# Designing a minibinder against a YciI family protein

The target is a YciI family protein from Pseudomonadota, or possibly one domain of it.

Target sequence: MFVVNLSYKKPISEIEKQIEAHRAFLDIYYKGGYFLASGAKNPRNGSIILVNSKIKRDTLEKILLEDPFSIEGIADYEIIEFVPSKYAAILADSI

Starting minibinder: GEESERELSSEEFRRRMRPIMSEGATEKSIRELMELLMEYPIEDPEVALEGVRALRRMERALAARRQ

Folding the sequences together gives this model.
Amino acid sequence: MFVVNLSYKKPISEIEKQIEAHRAFLDIYYKGGYFLASGAKNPRNGSIILVNSKIKRDTLEKILLEDPFSIEGIADYEIIEFVPSKYAAILADSI
Amino acid sequence: GEESERELSSEEFRRRMRPIMSEGATEKSIRELMELLMEYPIEDPEVALEGVRALRRMERALAARRQ
Repeated sequence: MFVVNLSYKKPISEIEKQIEAHRAFLDIYYKGGYFLASGAKNPRNGSIILVNSKIKRDTLEKILLEDPFSIEGIADYEIIEFVPSKYAAILADSI
Repeated sequence: GEESERELSSEEFRRRMRPIMSEGATEKSIRELMELLMEYPIEDPEVALEGVRALRRMERALAARRQ
């Protein structure tokens, strides 16, 4: 699985201009079951995307280049890979 | 699950994408490609990426024509 940690480089006003396009981009990969959850961090200096194990790291890197937030230079992306050794039963088919 | 949502195979996705791409870069064709990308799960994330890259090319081409 992956945690994608977005760190914002631009003010909220620039993020708001692209938020709908960003959400539409995420929805493509939600539909395929590749993205499992996403949301703003607290404090809101970035966001997180939770990604299943079906995507390879190099494929995920290419996918994220097409995010409106990447194209517009809104965020830096950190990809953290981990193996879920323990998980809630509701997630069994997603990870 | 006993019944899963139908996935688009790589072949089916490309077959449906081709006529949309032949329309050229318009607001209509961009909307149609986005709808195709969201209609069914796509079996291969590389194929989904191919579709998104095509979408980005159409968006850039349309923006260039409006200058």

Every structure and outcome here comes from computational prediction, and none has been measured in the laboratory.

## The binder loop beside the target's Tyr34

The first mutant changes the binder's glutamate 43 to arginine, and predicted binding is weaker than for the starting design, our initial reference. Both residues hydrogen bond to the target's Tyr34 through the backbone, so the contacts do not explain the loss. One possibility is that a positive charge is less welcome than a negative one near the target's Lys31. Glu43 stays.

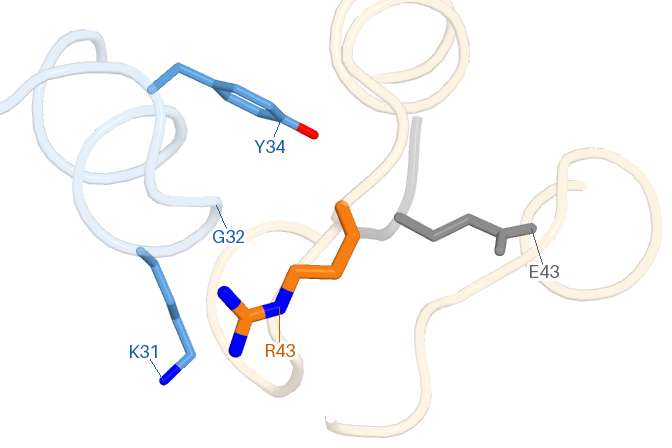
Binder glutamate 43 to arginine, with the old side chain in gray, the new one in orange and the target's Lys31, Gly32 and Tyr34 in blue. Dashes in these pictures mark polar contacts in a single prediction; the text goes by what most predictions agree on, which may be fewer bonds.

Next door in the binder loop, changing isoleucine 42 to leucine is predicted to be harmless. This position also makes a backbone hydrogen bond with the target's Tyr34, and the bond survives. Such a bond depends mainly on the path of the chain, which two hydrophobic residues of equal size can plausibly both support. With nothing gained, the reference keeps Ile42.

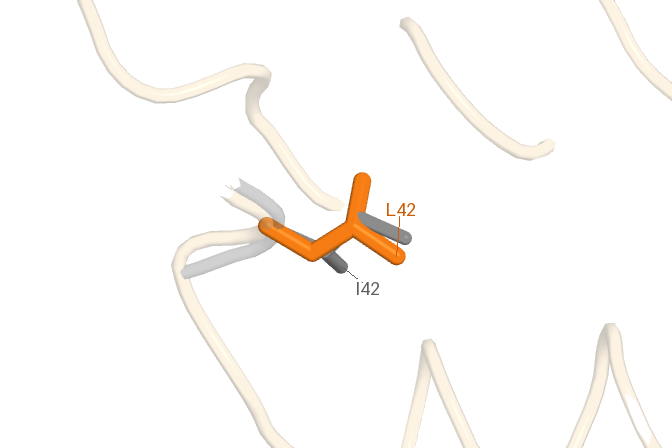
Binder isoleucine 42 to leucine, with no target residue close enough to be drawn.

## Binder helix 3 and the target's Glu66

Changing arginine 53 to glutamine, in the binder's third helix, leaves predicted binding about the same. Arg53 lies against the target's Glu66 and forms a salt bridge with it. Neutral glutamine keeps the packing but gives up the charge pair. The bridge therefore seems to add little, as is common where water competes for charged groups. The reference is unchanged.

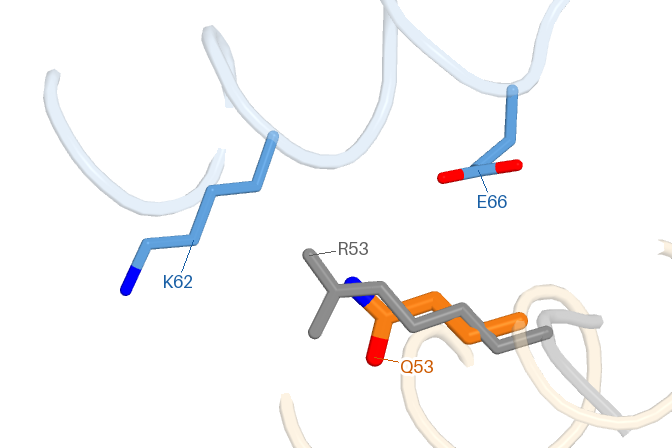
Binder arginine 53 to glutamine, shown with the target's Lys62 and Glu66.

One turn along, the mutant with arginine 56 changed to tryptophan comes out behind in the prediction. Arg56 hydrogen bonds to the backbone of the target's Glu66 and rests on its Ile71. Tryptophan keeps the hydrogen bond but trades Ile71 for the target's Ala21, Phe25 and Pro68.

Other contacts shift too. The binder's Met38, Glu46 and Leu49 gain contacts with the target's Lys31, Lys62 and Glu66 respectively, while its Pro41 leaves Lys31 and its Val52 leaves Glu66. The rigid ring may be nudging the binder into a poorer fit, so new contacts need not mean a better interface. Arg56 is retained.

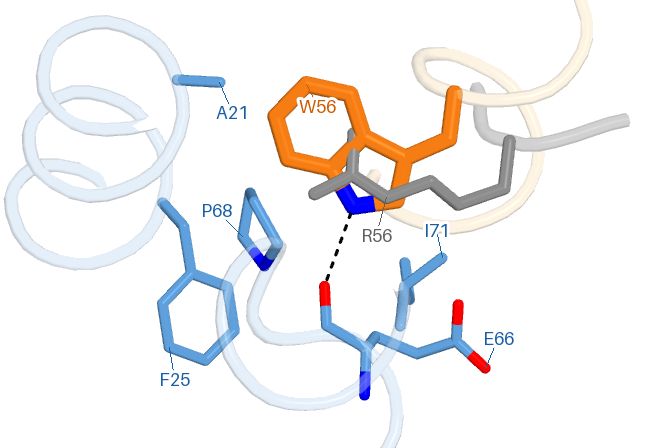
Binder arginine 56 to tryptophan, among the target's Ala21, Phe25, Glu66, Pro68 and Ile71.

## Around the target's Ile28 and Tyr29

In the binder's second helix, changing methionine 38 to leucine is expected to enhance affinity. Met38 packs against the target's Asp27, whereas leucine meets both Asp27 and Ile28. That isoleucine is already a partner of the binder's Met34, Leu37 and Val52, so Leu38 joins a hydrophobic cluster. Its branched side chain probably fills the space more snugly, and has less flexibility to lose on binding. This mutant becomes the reference.

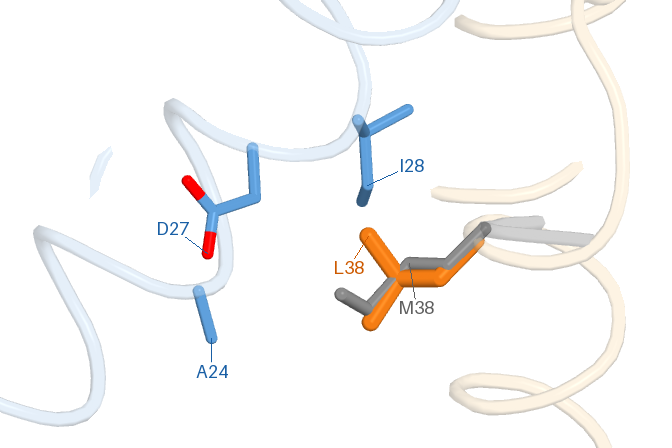
Binder methionine 38 to leucine, beside the target's Ala24, Asp27 and Ile28.

The next mutant combines tyrosine 40 to histidine with alanine 48 to valine, and its predicted binding is stronger. Binder position 40, in the loop, only grazes the target's Lys31 with either side chain. Position 48, in helix 3, sits against the target's Tyr29 before and after, but valine offers the ring more nonpolar surface. The binder's Val52 now reaches Tyr29 as well, while its Pro41 slips away from Lys31.

Closer packing around Tyr29 is a reasonable explanation, although the two changes arrive together and neither can be credited alone. Both enter the reference, alongside Leu38.

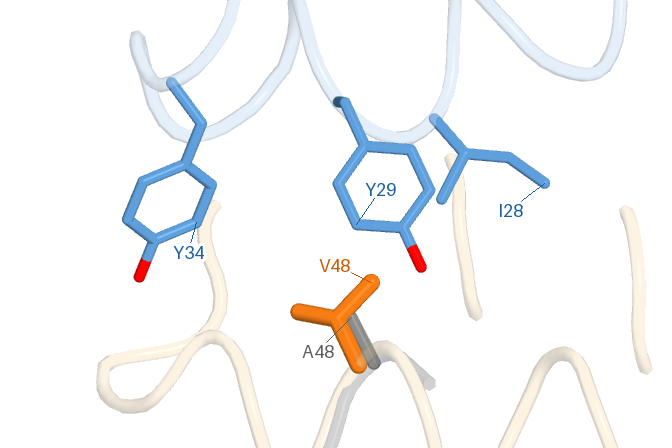
Binder alanine 48 to valine, with the target's Ile28, Tyr29 and Tyr34.

## Along the binder loop and helix 3

Changing isoleucine 42 to methionine together with glutamate 46 to leucine is expected to reduce affinity. Met42 keeps the backbone hydrogen bond to the target's Tyr34. Leu46, near the start of helix 3, still touches the target's Thr59, but its hydrocarbon side chain cannot make the hydrogen bond that glutamate did. The binder's Glu43 also loses its backbone bond to Tyr34, while its Pro41 returns to Lys31 on the target.

The lost hydrogen bonds probably outweigh that small gain. The earlier tolerance of leucine at 42 casts suspicion on position 46, but does not clear methionine. Neither change is kept.

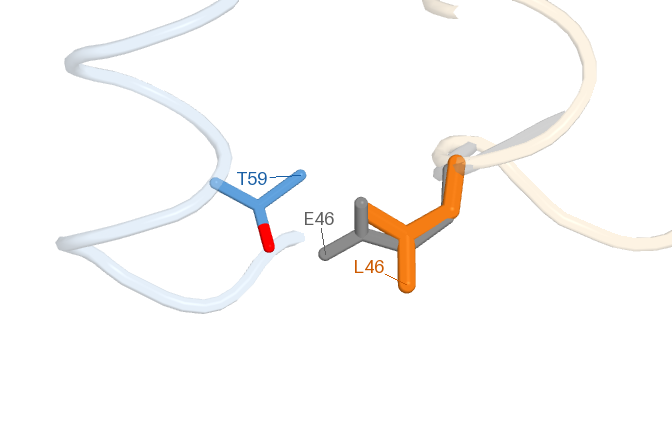
Binder glutamate 46 to leucine, next to the target's Thr59.

With arginine 56 changed to lysine, predicted binding is weaker. In the current reference, the binder's Arg56 hydrogen bonds to the backbone of the target's Glu66 and leans on its Pro68. Lysine loses the bond and merely brushes Glu66, Pro68 and Ile71, although the binder's Pro45 picks up the target's Thr59. Positive charge alone appears insufficient: arginine's longer reach and flat, hydrogen-bonding tip seem to matter. The reference keeps Arg56.

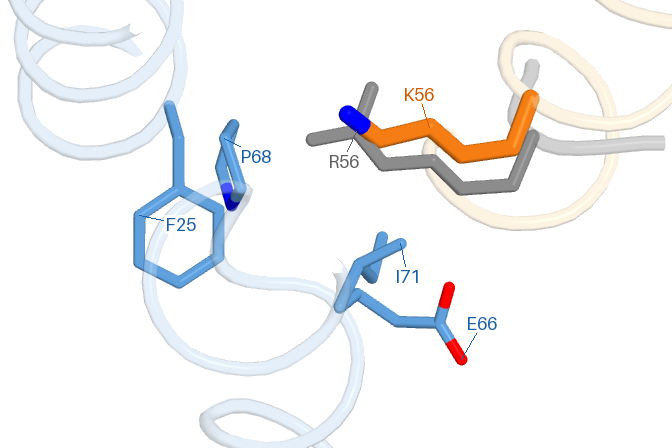
Binder arginine 56 to lysine, with the target's Phe25, Glu66, Pro68 and Ile71.

Changing valine 48 to phenylalanine is predicted to be very harmful. The binder's Val48 fits against the target's Tyr29, but the mutant yields no reliable bound arrangement, so there are no new contacts to read. A likely explanation is that a space suited to alanine or valine cannot take an aromatic ring without pushing the two proteins apart. Val48 remains.

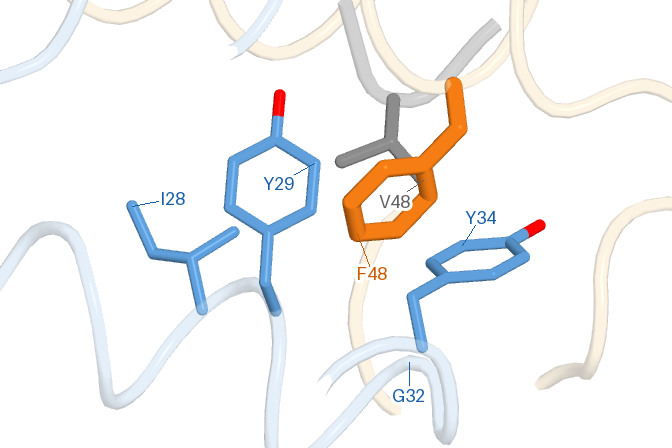
Binder valine 48 to phenylalanine, near the target's Ile28, Tyr29, Gly32 and Tyr34.

A mutant carrying arginine 6 to aspartate and proline 41 to arginine comes out level in the prediction. Arg6, in the binder's N-terminal loop, has no lasting contact with the target, whereas Asp6 forms a salt bridge with the target's Lys31. Pro41 only skims the target's Lys31 and Gly32, while Arg41 packs against Lys31. The binder's Asp44 also gains a backbone hydrogen bond to the target's Tyr34.

These additions may be worth little at the edge of the interface, or may be offset by the loss of proline's rigidity. The reference stands.

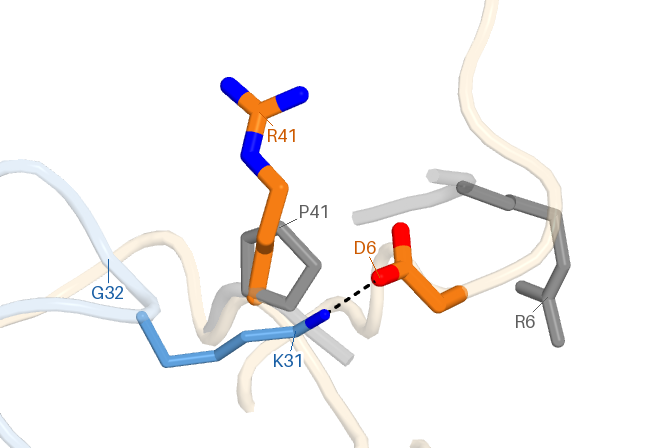
Binder proline 41 to arginine and arginine 6 to aspartate, with the target's Lys31 and Gly32.

When arginine 56 is changed to proline, predicted binding is far weaker. The hydrogen bond to the backbone of the target's Glu66 and the packing on its Pro68 both disappear, leaving only a faint touch on Glu66. As with lysine, the binder's Pro45 gains the target's Thr59. Proline is short and lacks the backbone NH that a helix needs, so it probably distorts helix 3 besides removing arginine's contacts. The change is dropped.

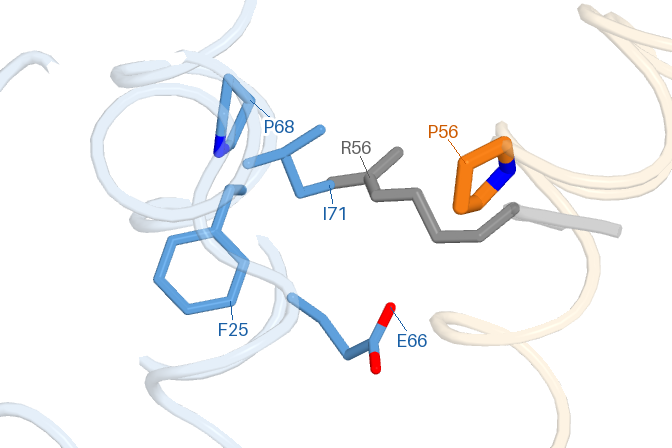
Binder arginine 56 to proline, with the target's Phe25, Glu66, Pro68 and Ile71.

## The binder's N-terminal region and further positions

Pairing arginine 6 to aspartate with arginine 14 to leucine, in the binder's first helix, has no clear effect on predicted affinity. Neither position holds a stable contact with the target, before or after. Notably, Asp6 does not repeat its salt bridge with the target's Lys31, which suggests that the earlier pairing was incidental. Neither change is adopted.

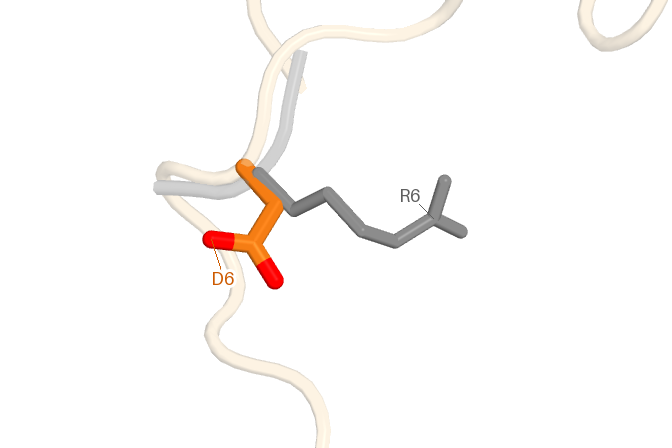
Binder arginine 6 to aspartate, with no target residue near enough to be shown.

Toward the far end of the binder's helix 3, changing leucine 62 to tyrosine is predicted to be harmless. Neither side chain engages the target consistently, so tyrosine's ring and hydroxyl find no partner there. The reference keeps Leu62.

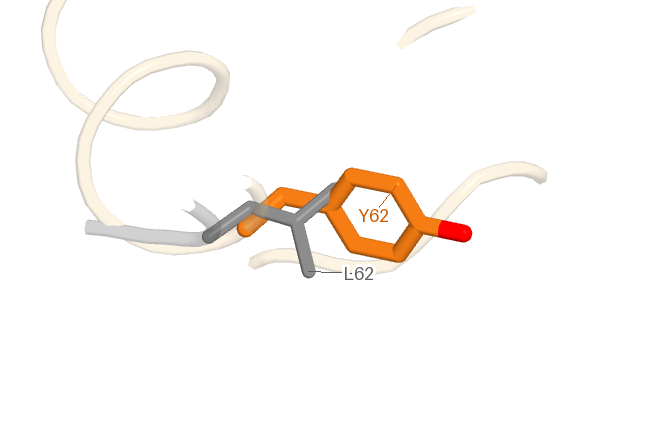
Binder leucine 62 to tyrosine, with no target residue in drawing range.

Predicted binding also holds steady when the binder's arginine 65 is changed to alanine. This position lies beyond the part of helix 3 that meets the target, and neither residue makes a lasting contact. Losing a long, charged side chain seems to cost nothing here, in contrast to position 56. The reference is again unchanged.

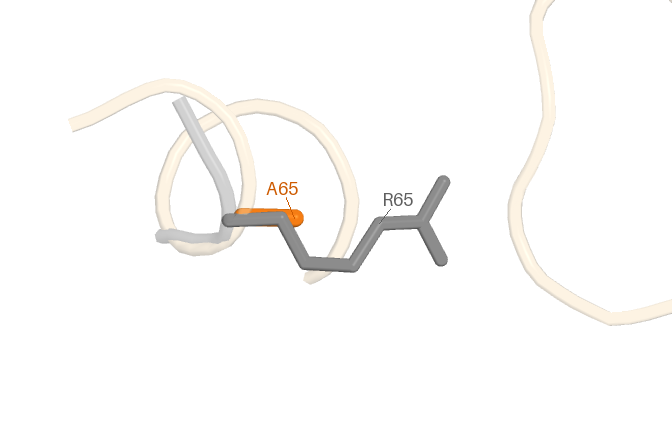
Binder arginine 65 to alanine, with no target residue close enough to appear.

The mutant combining glutamate 3 to glutamine with valine 48 to asparagine comes out far behind in the prediction, and no dependable bound structure emerges. In the reference, the binder's Glu3 has no regular partner on the target, while its Val48 lies against the target's Tyr29. Asparagine is close to valine in size but polar, and burying its amide without hydrogen-bond partners would be costly. Position 48 is thus the likelier cause, though this mutant does not isolate it. Both changes are discarded.

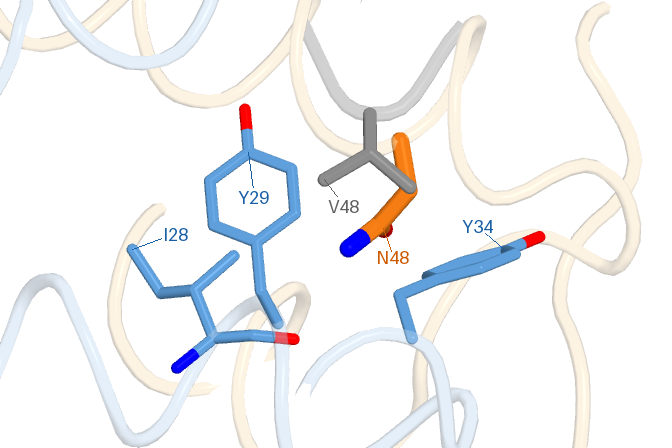
Binder valine 48 to asparagine, with the mutant laid onto the earlier design's pose beside the target's Ile28, Tyr29 and Tyr34.

Changing glutamate 2 to asparagine and glutamate 3 to leucine leaves predicted affinity much as it was. Old and new residues alike, at the binder's N-terminus, form no persistent contact with the target. Position 3 can apparently lose its charge without penalty, which supports the suspicion that Asn48 caused the previous loss. The reference keeps both glutamates.

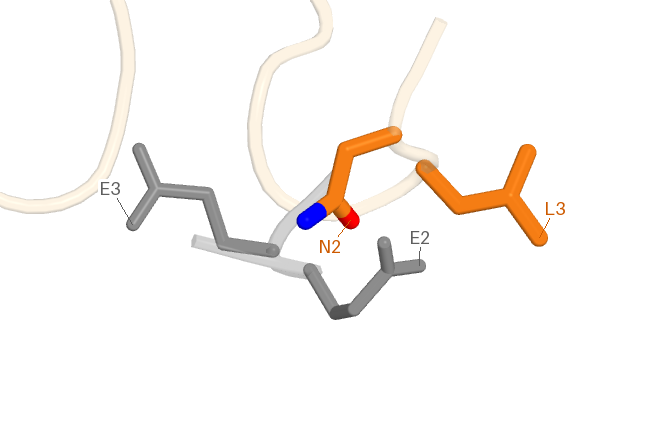
Binder glutamate 3 to leucine and glutamate 2 to asparagine, with the old binder laid onto the new pose and no target residue close enough to be drawn.

Glutamate 5 to alanine, made together with histidine 40 to arginine, is predicted to be neither helpful nor harmful. The binder's Glu5 just brushes the target's Lys31, and alanine loses even that. At binder position 40, arginine grazes Lys31 as histidine did. Such glancing contacts seem to contribute little, and neither change is carried forward.

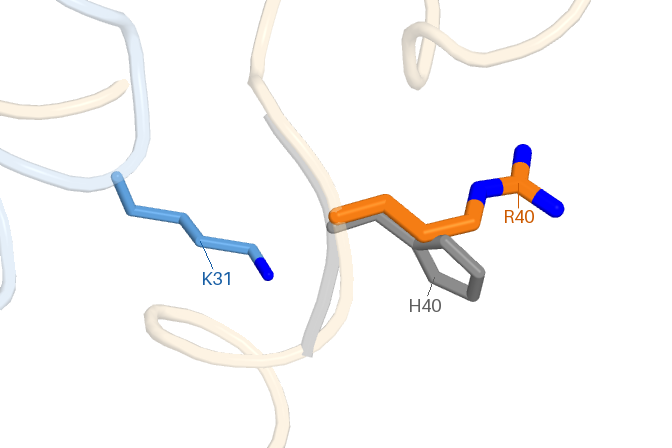
Binder histidine 40 to arginine, beside the target's Lys31.

## What the target wants from a binder

The best design carries methionine 38 to leucine, tyrosine 40 to histidine and alanine 48 to valine. It comes out far ahead of the starting design in the prediction, with a confidently modelled interface.

Final minibinder: GEESERELSSEEFRRRMRPIMSEGATEKSIRELMELLLEHPIEDPEVVLEGVRALRRMERALAARRQ

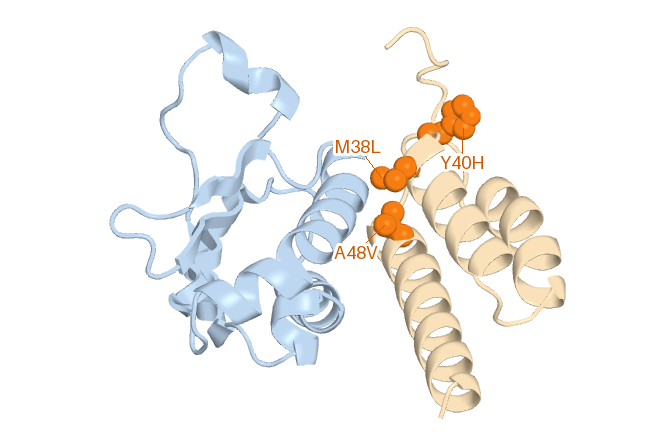
The whole final complex, with the target in pale blue, the binder in pale orange and the side chains that differ from the start as orange spheres.

The predictions favor well-fitted hydrophobic packing around the target's Ile28 and Tyr29. The binder's Met34, Leu37, Leu38 and Val52 cover Ile28, with leucine preferred over methionine at 38, while Val48 and Val52 meet Tyr29. Position 48 appears to need a small nonpolar side chain. The binder's Pro45 extends the packing to the target's Tyr34 and Ile55, and its Leu49 to Lys62 and Ile63, although neither position was varied.

Around this core, the predictions favor keeping particular polar contacts. Binder position 56 does best with arginine, which bonds to the backbone of the target's Glu66 and rests on its Pro68. The binder's backbone at 42 and 43 should stay bonded to the target's Tyr34, with glutamate preferred over arginine at 43. Its Glu46, hydrogen bonded to the target's Thr59, is probably worth preserving too.

The changes to avoid, by these predictions, are a bulky or probably a polar residue at binder position 48, and tryptophan, lysine or especially proline at 56. Little seems to depend on the salt bridge from the binder's Arg53, on extra contacts with the target's Lys31, or on the positions tried near either end of the binder.